User: Which surface of this target, a DUF4845 domain-containing protein from a Betaproteobacteria bacterium, does the minibinder cover?

Target: MKTLPSFMEFRAAKAAIEAVARERQGASPADIRRAFENRATIDDINTIKPTDLEIGKDGTATVISFAYRKEVPLFKNVGLYIDYAATAGGQ

Starting binder: SPEEEARIAEIVGRVDAFVREHGSPPLKGVRLSMVLQEDGEPPRVISRATFIRPLSAATDAELDQALARVRAAL

The two are predicted to dock like this:
């Protein structure tokens, strides 16, 4: 399976939730997750799944966010977390 | 000791430089944290100073291998 580099995948996922928040105002969480899934399939986003999205409201505005952590070992007991997080919507 | 602290600063600096050069310009929403994993305990995020003992024991070869793994992950 071919995958995007993690940073490029993050950029694609961030752009996807921004587009969905803009284009699907007032949509149900299920519709929002489906719209994200469609974009993720086209853009080959696999690390962030539709179920990983946190979907809420700020007043009447839809807010979509995600957070994903990549763990990278350096030595036996030392490593790095690379945290990717984005929020869209809530004008 | 000053020698151990200098080695830690070198390692951390090389990791930071490596991520900046290969991870694209800094963007909001990407954060790097150093983690210590002790046997039988959950991983915990630690400050640079907490890393002194594990990092000061690393060889240049071990550091190069670790940076190669970071490159592959980015």
């Amino acid at each position: 399976m071919k995958t995007l580099p993690s940073f490029m995948e993050f950029r694609a996922a961030k752009a996807a939730i921004e587009a969905v928040a803009r284009e699907r105002q007032g949509a149900s969480p299920a519709d929002i997750r489906r719209a994200f899934e469609n974009r993720a399939t086209i853009d080959d986003i696999n690390t962030i799944k539709p179920t990983d999205l946190e979907i809420g409201k700020d007043g009447t505005a839809t807010v979509i966010s995600f957070a994903y952590r990549k763990e990278v070992p350096l030595f036996k007991n030392v490593g790095l977390y690379i945290d990717y997080a984005a929020t869209a919507g809530g004008q | 000791s000053p020698e151990e602290e200098a080695r830690i600063a070198e390692i951390v600096g090389r990791v930071d430089a490596f991520v900046r050069e290969h991870g694209s310009p800094p963007l909001k929403g990407v954060r790097l944290s150093m983690v210590l994993q002790e046997d039988g305990e959950p991983p915990r995020v630690i400050s640079r100073a907490t890393f002194i003992r594990p990092l000061s024991a690393a060889t240049d070869a071990e550091l190069d291998q670790a940076l190669a793994r970071v490159r592959a992950a980015l």

Reply: The binder's strand pairs with the target's backbone from Asn77 to Ala85, while its side chains cover a hydrophobic surface including the target's Phe7, Phe10, Leu74, Phe75, Leu80 and Ile82. All structures and binding effects here are computed, not measured.

User: What do the binder substitutions L36F and V45I do?

Reply: Leu36, on the strand, touches the target's Asn77, and Val45, in a loop, touches its Tyr81. The pair is predicted to be advantageous and is carried forward in the running best. Both new residues keep those partners, though the binder's Gln37 stops packing against Asn77. The larger side chains may fit more snugly, but neither can be credited alone.

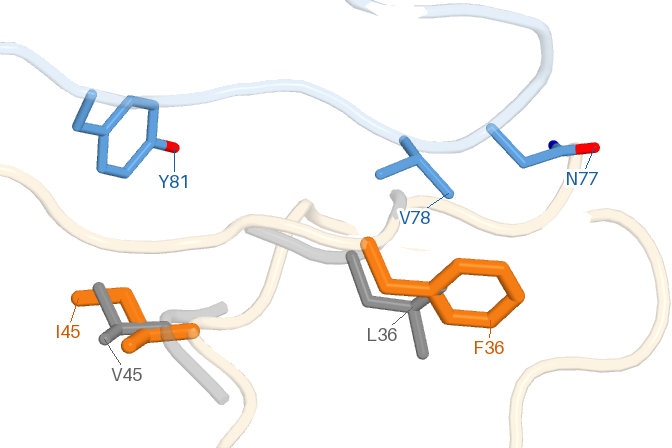
L36F and V45I beside Asn77, Val78 and Tyr81, with old side chains gray, new ones orange and target residues blue. Throughout, dashed lines are the polar contacts of just the one model drawn; the discussion ignores those that don't recur across predictions.

User: What about adding P26D and M34L?

Reply: Loop residue Pro26 has no lasting target contact, while strand residue Met34 lies against the target's Leu80. This variant is predicted to be damaging relative to the running best. Asp26 grazes the target's Phe7 and Leu34 still meets Leu80, so the contacts don't explain the loss.

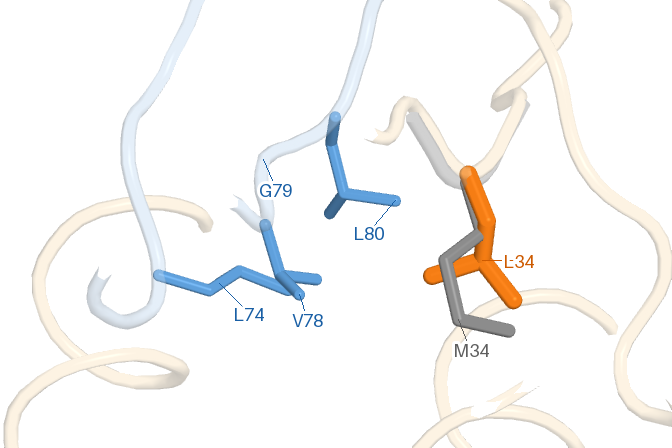
M34L beside the target's Leu74, Val78 and Leu80.

User: And M34L with E5A and P54D?

Reply: Met34 meets the target's Leu80, second-helix Pro54 meets its Lys76, and first-helix Glu5 has no regular partner. The combination is predicted to be severely damaging. No reliable bound structure emerges, leaving the cause unclear.

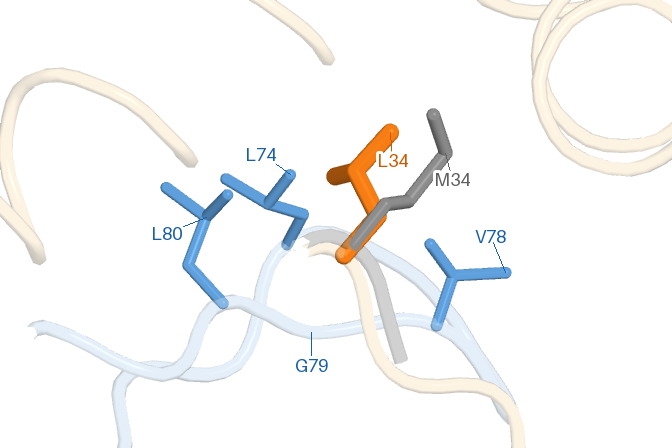
M34L with the target's Val78, Gly79 and Leu80.

User: How do M34H, E38W and L55R fare?

Reply: Met34 contacts the target's Leu80, loop residue Glu38 brushes its Asn77, and second-helix Leu55 covers its Phe75 and Val78. The substitutions are predicted to be very damaging. The binder's placement becomes uncertain, perhaps because histidine and arginine bring polar groups into a greasy patch.

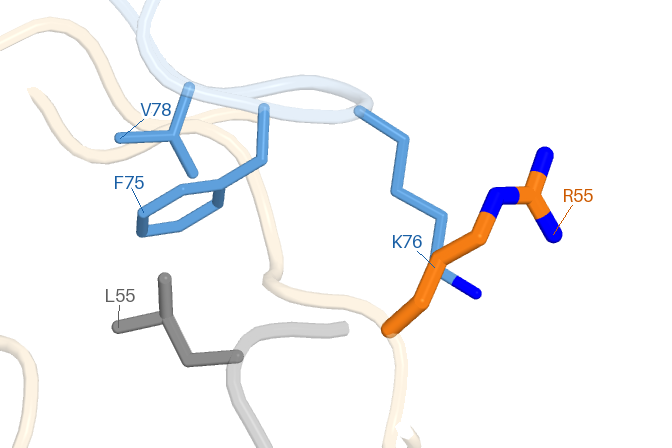
L55R near the target's Phe75, Lys76 and Val78.

User: What happens with V30A, A72P and L74N?

Reply: Strand residue Val30 nestles among the target's Phe7, Phe10 and Tyr84. The binder's terminal Leu74 makes a backbone hydrogen bond with the target's Phe7 and touches its Ile82, while third-helix Ala72 has no stable contact. The prediction is a strongly damaging change, with no dependable complex. Lost hydrophobic bulk or a proline-disrupted helix could be responsible.

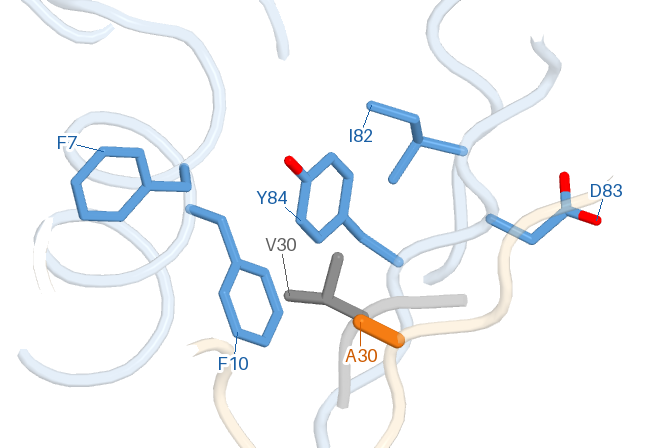
V30A among the target's Phe7, Phe10 and Tyr84.

User: And R31M, V35I and V70L?

Reply: On the strand, Arg31 and Val35 form backbone hydrogen bonds with the target's Asp83 and Gly79, respectively. Val35 also touches its Leu80 and Tyr81, and third-helix Val70 its Val72 and Leu80. Together these substitutions are predicted to be damaging. Without a trustworthy arrangement, crowding or lost attraction to Asp83 is only a guess.

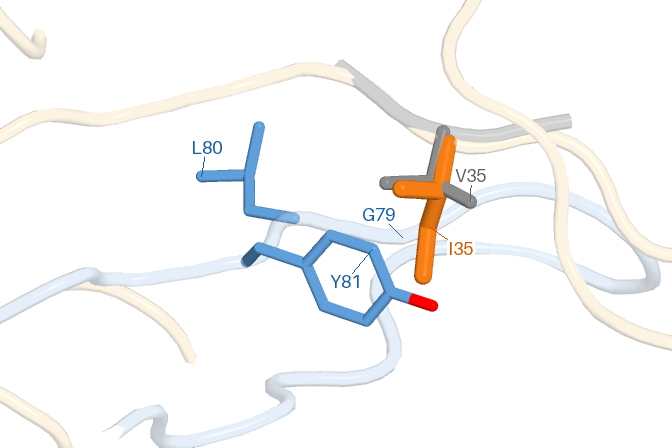
V35I beside the target's Gly79, Leu80 and Tyr81.

User: What of R31E, D39Q and L67A?

Reply: Arg31 pairs with the target's Asp83, loop residue Asp39 grazes its Asn77, and third-helix Leu67 grazes its Leu74. The set is predicted to be damaging, and its contacts are unresolved. Glutamate might repel Asp83, and alanine might hollow out the binder's core.

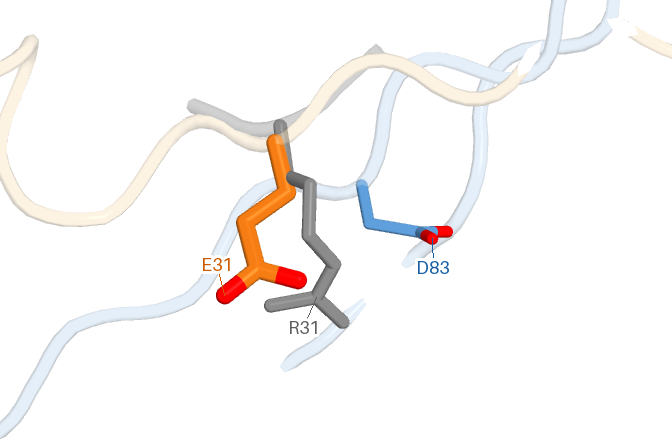
R31E opposite the target's Asp83.

User: How about V19F with A66F?

Reply: First-helix Val19 just reaches the target's Leu80, and third-helix Ala66 sits against its Leu74. Two phenylalanines here are predicted to be highly damaging. The binder finds no convincing position, possibly because the rings need more room than these sites offer.

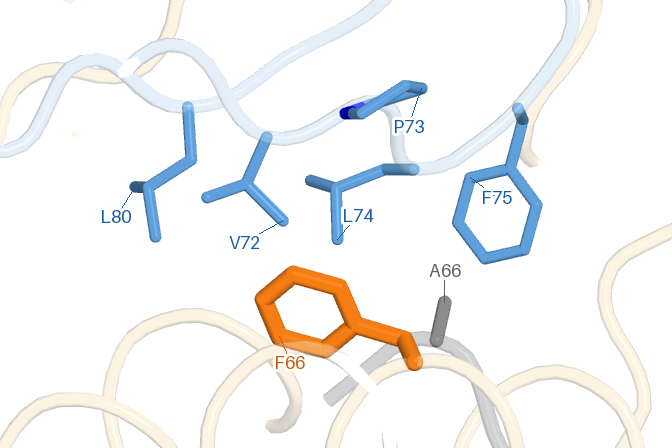
A66F near the target's Val72, Leu74 and Phe75.

User: What do V15S, V35I and L63V do?

Reply: First-helix Val15 touches the target's Leu74, Val35 its Leu80 and Tyr81, and third-helix Leu63 its Phe75. A damaging effect is predicted, with no clear binding geometry. Serine and the shorter valine may weaken the helices' hydrophobic cover, though Ile35 could also contribute.

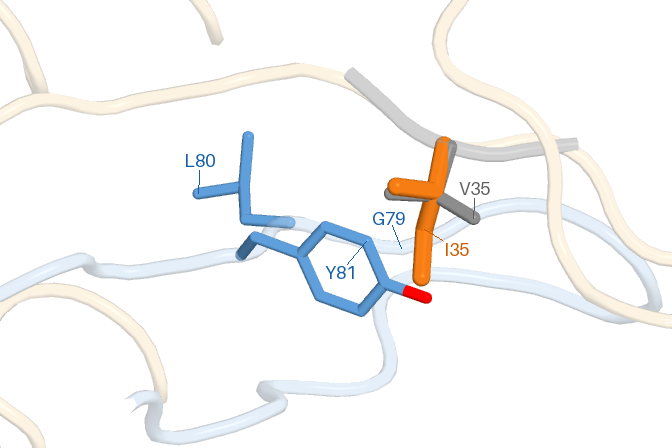
V35I with the target's Gly79, Leu80 and Tyr81.

User: And L63K, A66K and V70Y?

Reply: These third-helix positions face the target's Phe75, its Leu74, and its Val72 and Leu80, respectively. Replacing all three is predicted to be damaging. New contacts can't be assigned, but burying two charges and a large ring here is probably costly.

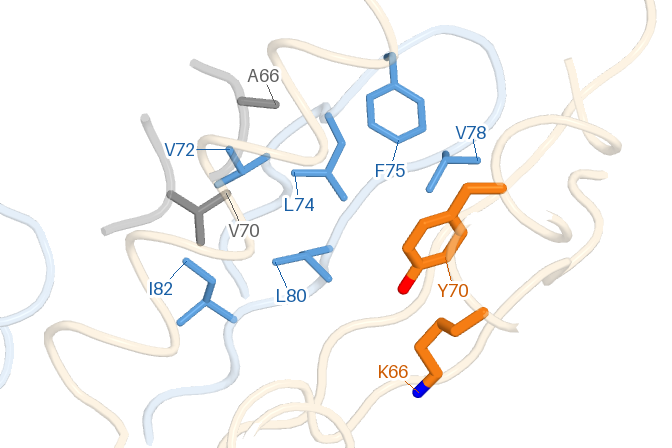
V70Y and A66K near the target's Val72, Leu74 and Leu80.

User: What about L32Q and A72S?

Reply: Strand residue Leu32 lightly touches the target's Leu80, Tyr81 and Ile82, while Ala72 has no consistent partner. This pair is predicted to be severely damaging, leaving the complex ill-defined. Leu32 may help seal a hydrophobic core where glutamine's amide would lack hydrogen-bond partners.

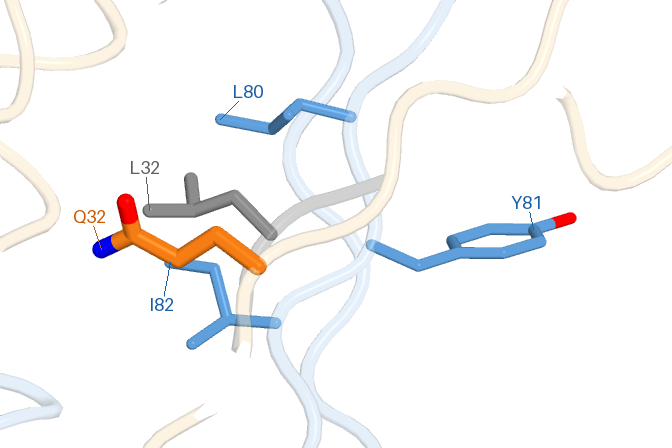
L32Q beside the target's Leu80, Tyr81 and Ile82.

User: How do V19A, R31N and A72E compare?

Reply: Val19 skims the target's Leu80, Arg31 bonds to its Asp83 backbone, and Ala72 lacks a lasting contact. The variant is predicted to be damaging and cannot be placed reliably. Looser core packing or the loss of positive charge near Asp83 might explain it.

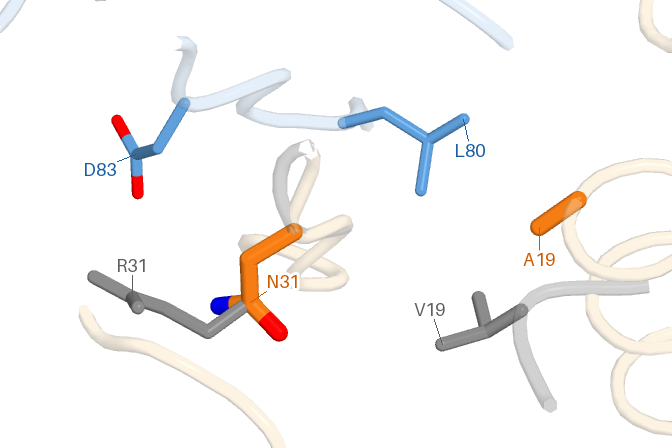
R31N and V19A with the target's Leu80 and Asp83.

User: And R69A with V70M?

Reply: Third-helix Arg69 hydrogen-bonds to the target's backbone at Pro73 and Leu74, and Val70 rests on its Val72 and Leu80. The change is predicted to be strongly damaging, with no settled binding mode. Alanine cannot make those side-chain bonds, which may free the helix, and methionine may fit poorly.

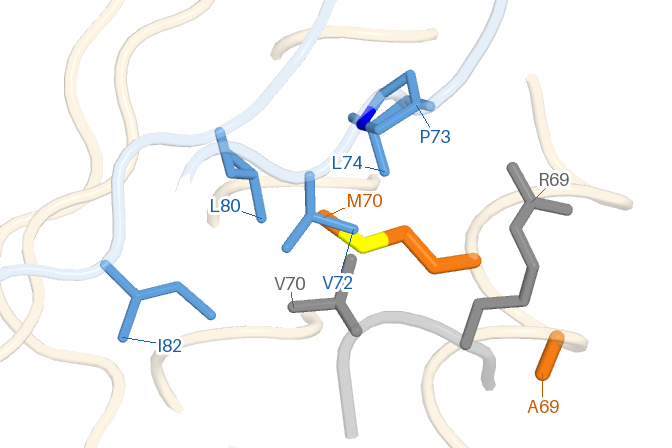
V70M and R69A near the target's Val72, Pro73, Leu74 and Leu80.

User: What about R69I with A73I?

Reply: Arg69 holds that same backbone, while Ala73, further along the helix, touches the target's Lys70 and bonds through its own backbone to the target's Ser6. These isoleucines are predicted to be damaging. The interface is uncertain, but losing arginine's bonds and putting beta-branched residues in a helix are plausible causes.

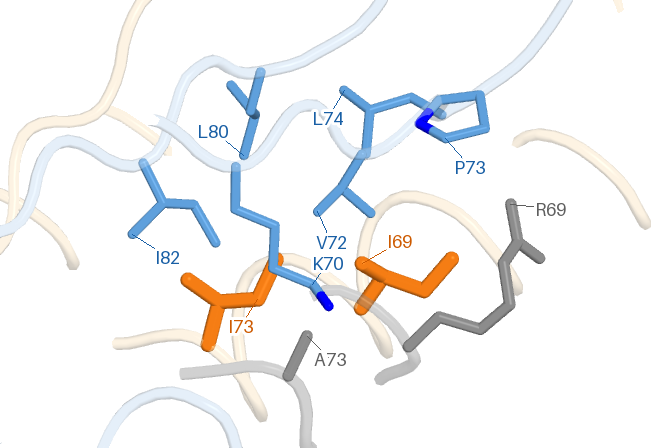
A73I and R69I near the target's Lys70, Val72, Pro73 and Leu74.

User: How does V35Q with L63F fare?

Reply: Val35 bonds to the backbone of the target's Gly79 and rests against its Leu80 and Tyr81, while Leu63 touches its Phe75. The predicted effect is very damaging, and no credible complex emerges. Glutamine may be too polar for valine's site, and a rigid ring may crowd the space beside Phe75, but their effects can't be separated.

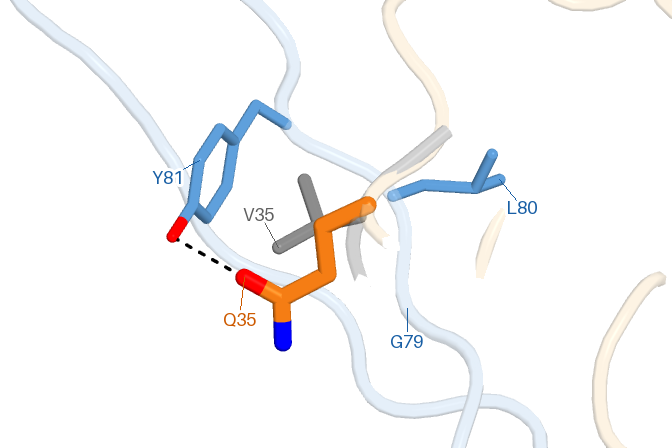
V35Q beside the target's Gly79, Leu80 and Tyr81.

User: What do E4R, E5A and P54D do?

Reply: First-helix Glu4 and Glu5 make no persistent target contact, and Pro54 touches the target's Lys76. This variant is predicted to be highly advantageous and becomes the running best.

Arg4 and Ala5 stay off the interface, while Asp54 lies against the target's Val78. The binder's Val15, Phe18 and His22 gain contacts with the target's Leu80, Ile82 and Phe7, respectively. Meanwhile, the binder's Leu27, Ile45 and Leu55 lose theirs with the target's Phe7, Tyr81 and Val78. Removing proline and changing surface charges may let the helices settle differently. E5A and P54D also appear with M34L instead of E4R in a variant predicted to be severely damaging, so context matters and no single substitution earns the credit.

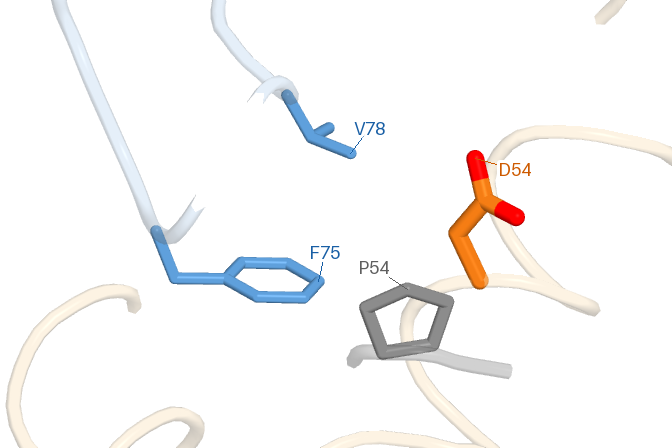
P54D beside the target's Phe75 and Val78.

User: Which design is best overall?

Reply: The one carrying E4R, E5A, L36F, V45I and P54D, a set predicted to be highly advantageous compared with the starting binder.

Best design: SPERAARIAEIVGRVDAFVREHGSPPLKGVRLSMVFQEDGEPPRIISRATFIRDLSAATDAELDQALARVRAAL

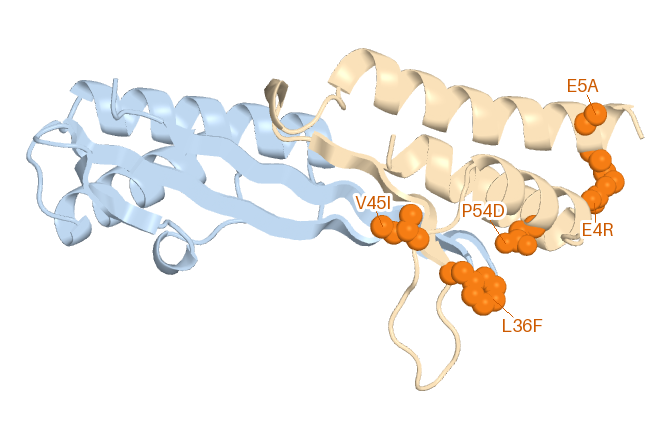
The whole final complex, with the target pale blue, the binder pale orange and the side chains that differ from the start as orange spheres.

User: What does this target want from a binder?

Reply: The predictions favor backbone pairing of binder positions 29, 31, 33, 35 and 37 with the target's Ala85, Asp83, Tyr81, Gly79 and Asn77, possibly helped by arginine at 31. They also favor hydrophobic side chains along that strand: Val30 against the target's Phe10 and Tyr84, Leu32 and Met34 over its Leu80, Val35 beside its Tyr81, and Phe36 by its Val78.

On the binder's helices, the favored design covers the target's Phe7, Leu74, Phe75, Leu80 and Ile82 with nonpolar Val15, Phe18, Phe51 and Leu55. It keeps Ala66 and Val70 compact, and Arg69 bonded to the target's backbone.

The predictions argue against polar or charged residues at the hydrophobic sites, extra bulk at 66 and 70, and replacing Met34, Leu63 or Arg69. Because every variant combines substitutions, these preferences for single positions remain inferences.